Mutations in a nanobody modelled against a Bacteroidota response regulatory domain

Target, a response regulatory domain-containing protein from unclassified Bacteroidota (possibly one domain of it): MDSMINIVLIDQHTTYRESLKTVLEQIDGFHVVQDSSDGNWANAIADIPIHLMIIDGSMGKEECTRMIKHAITKWKSIKTLILAMYREELEYDYGKAEVMLKSSVKREFEEKIKKMMTAQKDCLSH

Starting nanobody (VHH): QVQLVESGGGLVQAGGSLRLSCAASGIISGILIMAWYRQDPGKQRALVARILGFGFTIYDDSVKGRFTISRDNAKNTVHLQMNSLKPEDTAVYYCNAGFAGDEDDYWGQGTQVTVSS

The two are predicted to dock like this:
């Protein structure tokens, strides 16, 4: 990966969130700038570019949508990935945000993020 | 209500192997995370191995290459394959799991592992 991807991770389950942060930090080019149990995360990092927001879908569709809309006002090109526990959540309309199951395998997770970040670079080039 | 039951502990000679198992039963909403911790007398529980839903694993440095954590999703079971055991691995081992919709983790009752020199 040619550039650093700054990530915000939002998940209410503390052990899962901290564990996911640890494994994300092991991926070359990934940096988790902030992890939070709720949507109150943006204050101290306002001057740092954020490229990817990963949100726990169990926070609810309305709350996830509110966070996505807020993040876009601060980081115009930010990508969002919703992590869902249940297959029916894959049908929710989050606009441009991507959704995937927490039960997905590691390879699928890495490929999804790589595709999302590659599409971002292509869009910005034009 | 979720219950975690460990099995597979016991007495083994140094250099030997054990396979710990932990089965989750009850109303299970979805497994976020499962782990094995150990507790030495007079100390707090310490992480040995953890596995996430994406298949990511985390190991304590002292067990890397010797222990392998794995999940059997069909049986809601986690295993810890313990190879090349050392007397220093002697401890009570606890299963730990986090489930969707719950903020707190669940703990098993513990299983004793004793490695003789």
């Amino acid at each position: 990966m040619d550039s650093m991807i700054n990530i915000v991770l939002i998940d209410q389950h503390t052990t899962y969130r901290e564990s996911l942060k640890t494994v994300l930090e092991q991926i070359d080019g990934f940096h988790v700038v902030q992890d939070s149990s709720d949507g109150n995360w943006a204050n101290a990092i306002a001057d740092i570019p954020i490229h990817l927001m990963i949100i726990d879908g169990s926070m609810g569709k309305e709350e996830c949508t509110r966070m996505i809309k807020h993040a876009i006002t601060k980081w115009k090109s930010i990508k969002t990935l919703i992590l869902a526990m249940y297959r029916e959540e894959l049908e929710y309309d989050y606009g441009k945000a991507e959704v995937m199951l927490k039960s997905s395998v590691k390879r699928e997770f890495e490929e999804k993020i790589k595709k999302m970040m590659t599409a971002q670079k292509d869009c910005l080039s034009h | 209500q979720v219950q975690l039951v460990e099995s597979g502990g016991g007495l083994v000679q140094a250099g030997g192997s054990l396979r710990l198992s932990c089965a989750a039963s009850g109303i299970i909403s979805g497994i976020l995370i499962m782990a094995w911790y150990r507790q030495d007398p007079g100390k707090q529980r310490a992480l040995v191995a953890r596995i996430l839903g994406f298949g990511f694993t985390i190991y304590d440095d002292s067990v890397k290459g010797r222990f392998t954590i794995s999940r059997d999703n069909a049986k809601n079971t986690v295993h810890l394959q313990m190879n090349s055991l050392k007397p220093e691995d002697t401890a009570v081992y606890y299963c730990n799991a986090g489930f969707a919709g719950d903020e707190d983790d669940y703990w098993g009752q513990g299983t004793q592992v004793t490695v003789s020199s």

The site comprised a helical face of the target (T15, Y16, S19, L20, T22, V23), a neighbouring hydrophobic patch (L83, M100, L101, F109), and loops carrying H13, M85, Y86 and K102 to V105. The nanobody, or binder, initially met the helix and patch mainly through CDR2, while CDR1 and CDR3 lay around target H13, T15 and M85.

All structures and binding effects were computational predictions, not experimental measurements. Residues were numbered sequentially along each chain, without an antibody numbering scheme. Each candidate was made from, and compared with, the best design so far, termed the parent sequence. All mutations were in the binder.

(1) G53D+F56M gave a large predicted loss, and the starting design remained the parent sequence. In CDR2, binder G53 had lain lightly against target K102, S103 and S104, while binder F56 covered target V23, K106 and F109. The candidate could not be placed reliably on the target. A carboxylate may have been hard to bury beside that loop, or methionine may have been a poor substitute for a flat ring.

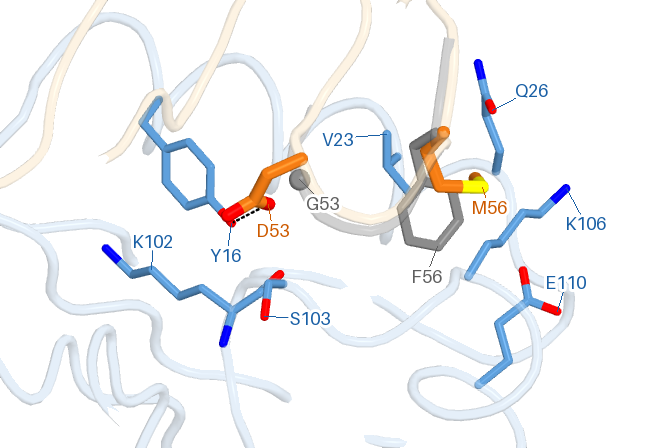
G53D and F56M near target Y16, V23, K102 and K106, with old side chains gray, new ones orange and target residues blue. The close-ups each come from a single predicted structure, whose polar contacts are dashed; a bond that most other predictions lack is treated as absent in the text.

(2) F54G+F56Y+D105P was expected to hurt severely and was discarded. Binder F54 had rested among target L83, M100, L101 and F109, its backbone hydrogen-bonded to target K102 and K106. Binder D105, in CDR3, had hydrogen-bonded to target H13 and T15. No dependable binding arrangement emerged. Glycine removed the ring from the hydrophobic patch and proline removed the carboxylate, either of which may have mattered more than the hydroxyl added at binder position 56.

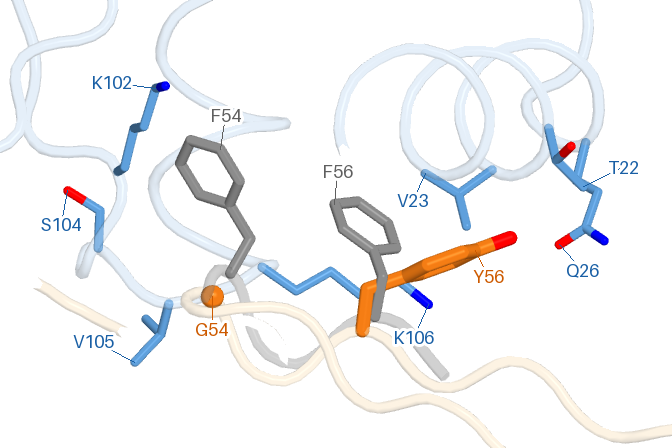
F54G and F56Y, laid onto the earlier design's pose, near target V23, K102, S104 and K106.

(3) A large predicted loss followed L32Y+I58S, which was also dropped. Binder L32, in CDR1, had contacted target H13, M85 and K102, and binder I58, in CDR2, had lain along target S19, T22 and V23. The candidate's position on the target was uncertain. Tyrosine may have crowded the first site, while serine offered little nonpolar surface to the second.

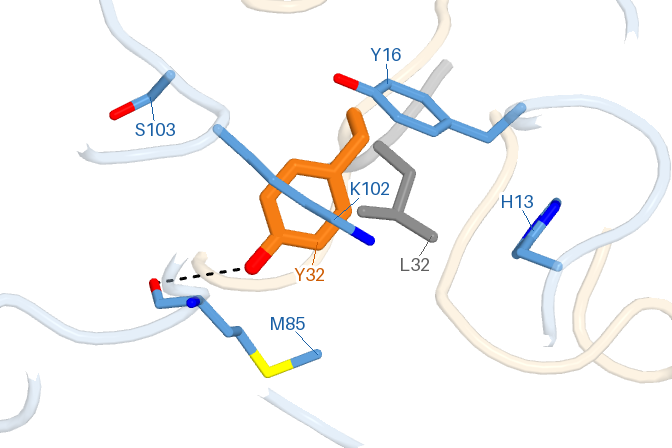
L32Y beside target H13, Y16, M85 and K102.

(4) L32I+M34A+G98M produced a predicted gain and became the parent sequence. Binder G98, in CDR3, had only grazed target H13, whereas methionine lay against both H13 and M85. Binder I32 kept target M85 and K102 but left H13, and binder position 34 had no consistent contact before or after. Binder G101 gained a backbone hydrogen bond with target M85, and binder L52 reached target V23. Against this, binder S29 and D105 lost their bonds to target Y86 and H13, respectively, and binder A100 eased away from M85. Filling the space beside glycine plausibly helped, although that mutation was not tested alone.

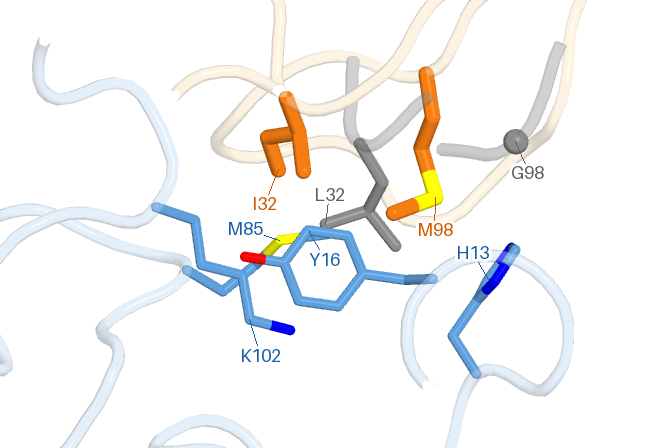
L32I and G98M near target H13, Y16, M85 and K102.

(5) G30N+R50K+F56Y left predicted binding essentially unchanged, so the parent sequence was kept. Binder N30, like the glycine, only brushed target S103, and binder K50 lost the arginine's faint contact with target T15 and S19. Binder Y56 retained target V23, K106 and F109, gave up I27, and hydrogen-bonded to E110. Small gains and losses elsewhere may have cancelled. Tyrosine thus appeared tolerable at position 56, suggesting that the other mutations had driven the loss in candidate 2.

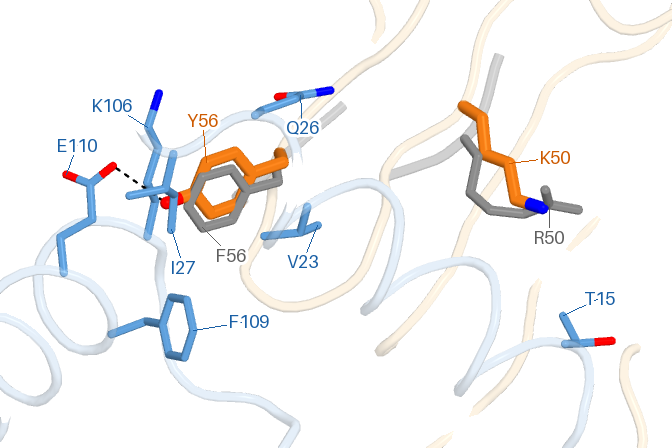
F56Y and R50K with target T15, V23, K106, F109 and E110.

(6) F54Q+T57N was expected to hurt greatly and was not carried forward. Binder F54 had contacted target L83, M100, K102, S104 and F109, whereas binder T57 had scarcely reached target Q26. The modelled complex was unreliable. Exchanging a ring for a polar amide in hydrophobic surroundings seemed the likelier cause.

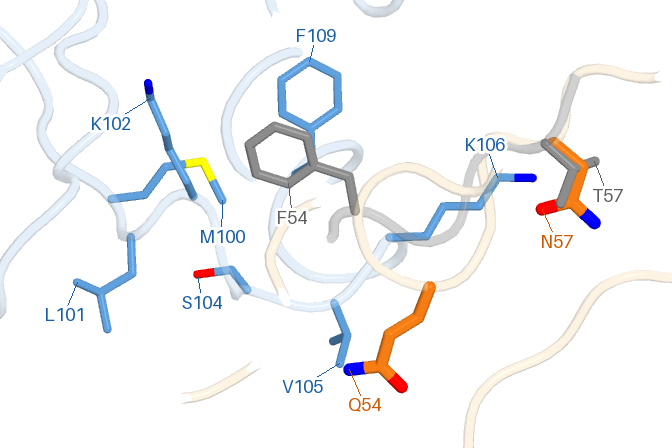
F54Q and T57N, laid onto the earlier design's pose, near target M100, K102, S104 and F109.

(7) R50H+F54Q resulted in a large predicted loss, leaving the parent sequence in place. Again, no credible arrangement was obtained. Binder R50 had made only marginal contact with target T15 and S19, far less than binder F54 made with its patch. The mutation shared with candidate 6 strengthened the inference that glutamine did not suit that patch.

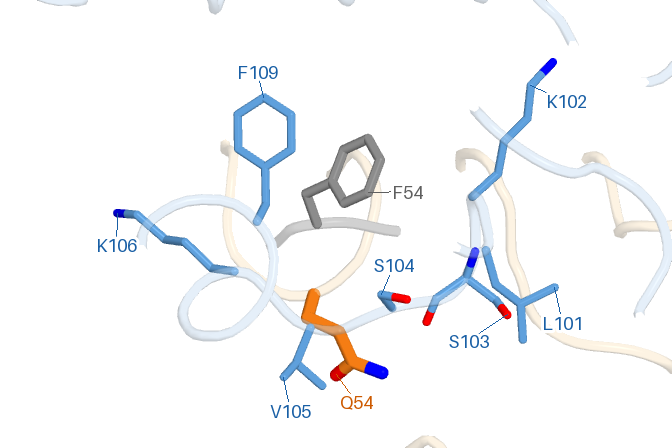
F54Q, laid onto the earlier design's pose, beside target K102, S104, K106 and F109.

(8) With I33M+G55I there was a predicted loss, and neither mutation was retained. In CDR1, binder M33 kept the isoleucine's contact with target Y16 and added T15. Binder I55, like the glycine, merely skimmed target K106. The contacts did not explain the result, although a branched residue may have strained a CDR2 turn that suited glycine.

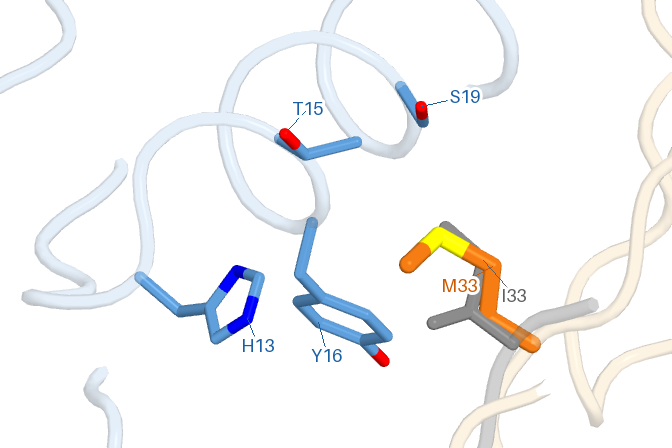
I33M beside target H13, T15, Y16 and S19.

(9) A100L+D105E brought a large predicted gain and was adopted as the parent sequence. In CDR3, binder A100 had hardly reached target M85 and S103, but leucine settled against both, as well as R87 and L101. Binder E105 made slight contact with target H13, where the aspartate had made no lasting contact, and binder M98 lost target M85. The larger hydrophobic side chain at position 100 probably supplied most of the benefit by filling space that alanine left empty.

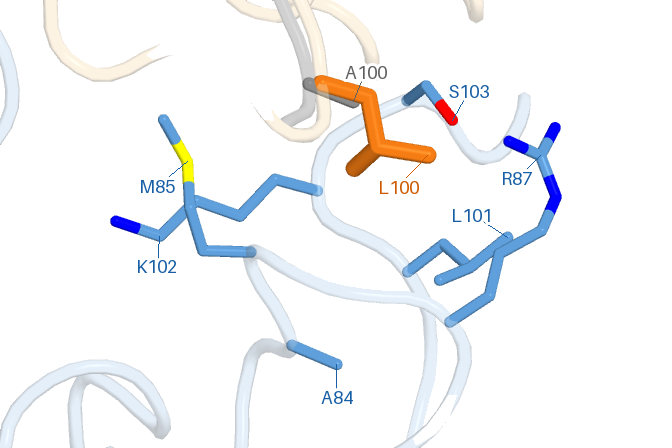
A100L among target M85, R87, L101 and S103.

(10) L52Y+M98S+D102M was expected to hurt substantially and was set aside. Binder L52 had nestled against target Y16, S19, L20 and V23, binder M98 had covered target H13, and binder D102 had been at the fringe of target M85. The candidate had no well-defined placement. Tyrosine may have been too bulky against the helix, and serine too short to cover the histidine.

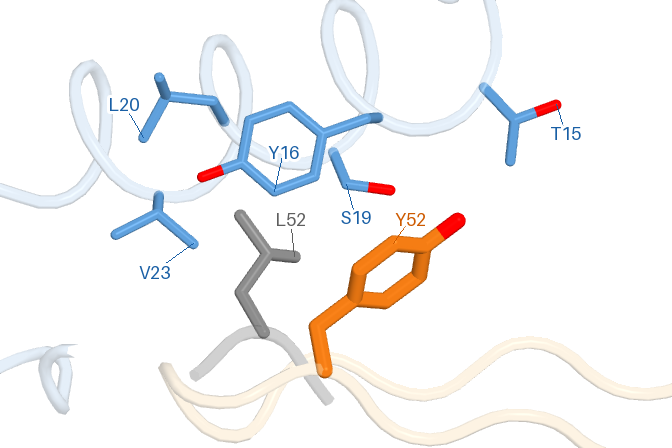
L52Y against target Y16, S19, L20 and V23.

(11) For F54W+M98L+G101Y the predicted loss was large, and the parent sequence stood. Binder W54 kept target L20, L83, M100 and F109 and hydrogen-bonded to the target K102 backbone, but no longer lay closely against K102 or S104. Binder L98 still met target H13. Binder Y101 preserved the backbone bond to target M85 and added contacts with Y86 and R87. Elsewhere, binder E103 lost its hydrogen bond to target Y86, and binder I32 shifted from target S103 to Y16. These contacts did not account for so large a loss; strain from the bulkier residues was one possibility.

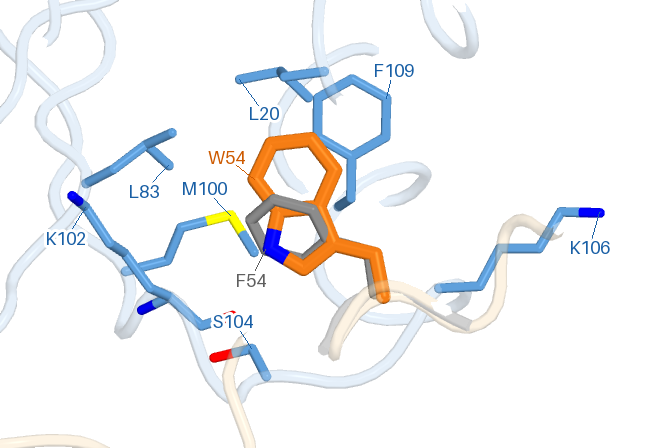
F54W among target L20, L83, M100, K102 and F109.

(12) I33L+G53S was expected to help, and it replaced the parent sequence. Binder G53 had only skirted target K102 to V105, whereas serine lay against target Y16 and hydrogen-bonded to both Y16 and the K102 backbone. Binder L33 kept target Y16 and added T15. Binder L52 lost target V23, and binder F54 lost target L20 and its backbone bond to K106. A small, neutral hydroxyl apparently suited position 53, bridging helix and loop, where the charged aspartate of candidate 1 may not have fitted.

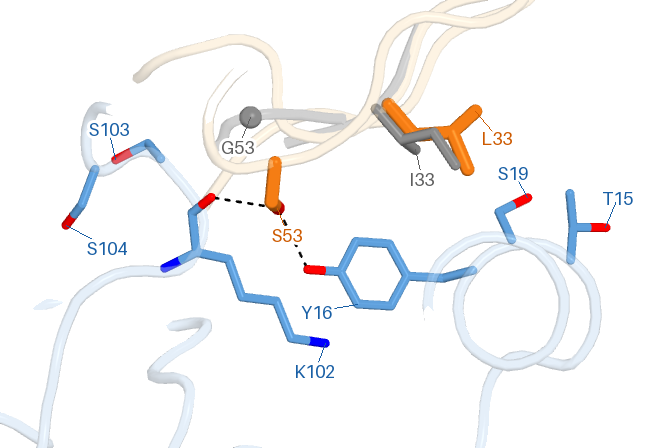
I33L and G53S near target T15, Y16, S19 and K102.

(13) S53G+L100A+E103R led to a large predicted loss and was rejected. Binder G53 lacked the serine's hydrogen bonds, and binder A100 kept only a trace of contact with target M85. Binder R103 lost the glutamate's bond to target Y86 and lay loosely near target H13 and S58. Renewed contacts of binder F54 and F56 with target K106 did not compensate. The result supported the value of binder S53 and L100, although the charge reversal may also have contributed.

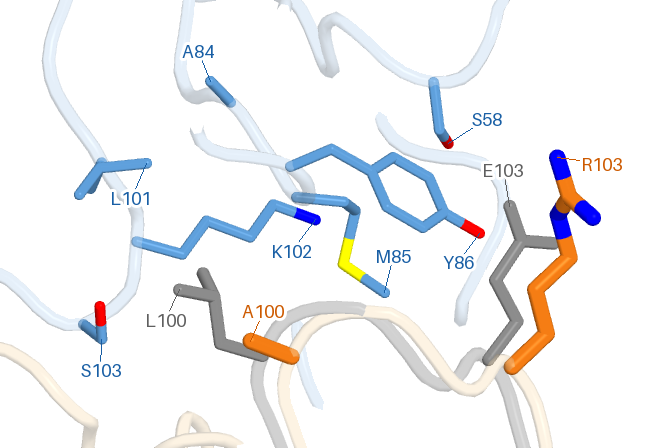
L100A and E103R near target S58, M85, Y86 and L101.

(14) I28T+G30D+R50L yielded a predicted gain and became the parent sequence. Binder position 28 stayed clear of the target, while binder D30 contacted target S103, which the glycine had not steadily done. Binder L50 replaced the arginine's hydrogen bond to target S19 with nonpolar contact. In CDR3, binder E103 took over a hydrogen bond to target H13 from binder E105, which moved against target T15. Leucine may have extended the hydrophobic surface facing the helix, but the contributions could not be separated.

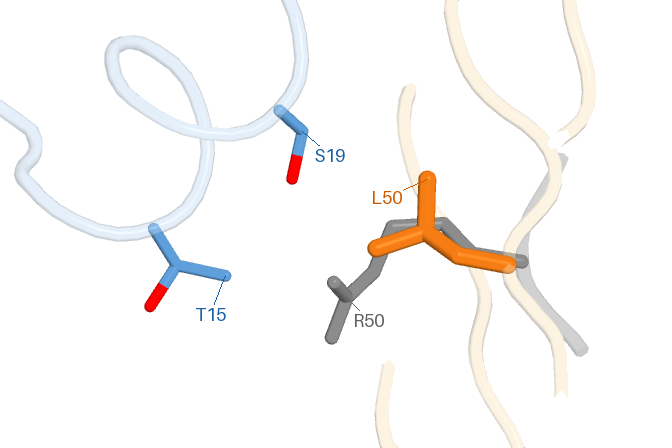
R50L beside target T15 and S19.

(15) F54E+F56I was expected to hurt markedly and was not kept. Binder E54 lost the ring's contacts with target L83, M100, K102, S104 and F109, remaining only loosely near K106. Binder I56 held target V23 and gained K106 but lost I27 and F109. Binder S53 also lost its hydrogen bonds. New interactions, including a salt bridge from binder D30 to target R87, did not offset this. The carboxylate probably avoided the hydrophobic patch, loosening CDR2.

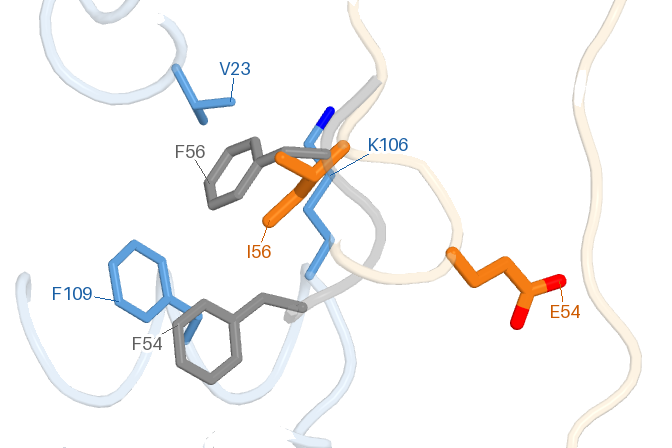
F54E and F56I near target V23, K106 and F109, with the old binder laid onto the new pose.

Candidate 14 was the best design overall, with a confidently modelled interface and a large predicted gain over the start. It carried I28T+G30D+L32I+I33L+M34A+R50L+G53S+G98M+A100L+D105E.

Final nanobody: QVQLVESGGGLVQAGGSLRLSCAASGITSDIILAAWYRQDPGKQRALVALILSFGFTIYDDSVKGRFTISRDNAKNTVHLQMNSLKPEDTAVYYCNAMFLGDEDEYWGQGTQVTVSS

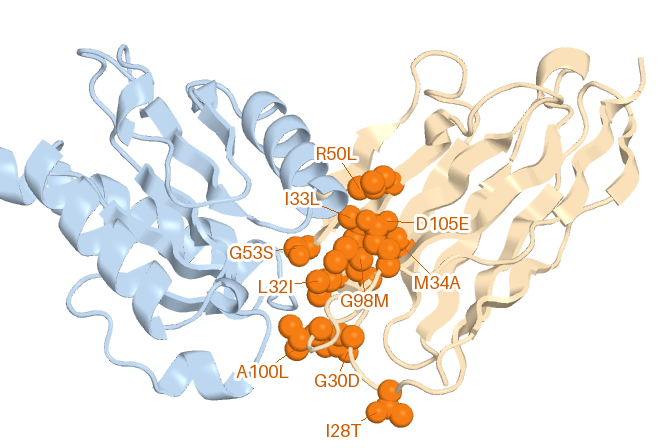
The whole final complex, with the target pale blue, the binder pale orange and side chains that differ from the start shown as orange spheres.

The predictions favored a hydrophobic CDR2, with binder F54 on the patch formed by target L83, M100 and F109, and an aromatic residue at binder position 56 over target V23 and F109. Along the target helix, they favored aliphatic side chains at binder positions 33, 50, 52 and 58, with binder S53 linking target Y16 to the K102 backbone. Around target M85 and H13, the preferred binder residues were I32, M98 and L100. Binder G101 added a backbone bond, and binder E103 and E105 hydrogen-bonded to the polar rim of target H13, Y86 and T15.

The predictions disfavored every candidate that replaced binder F54, whether with a tiny, polar, charged or larger residue. Other binder changes to avoid were tyrosine at 32 or 52, aspartate at 53, serine at 58 or 98, isoleucine at 55 and arginine at 103. Because mutations always came in combination, each of these preferences remained an inference.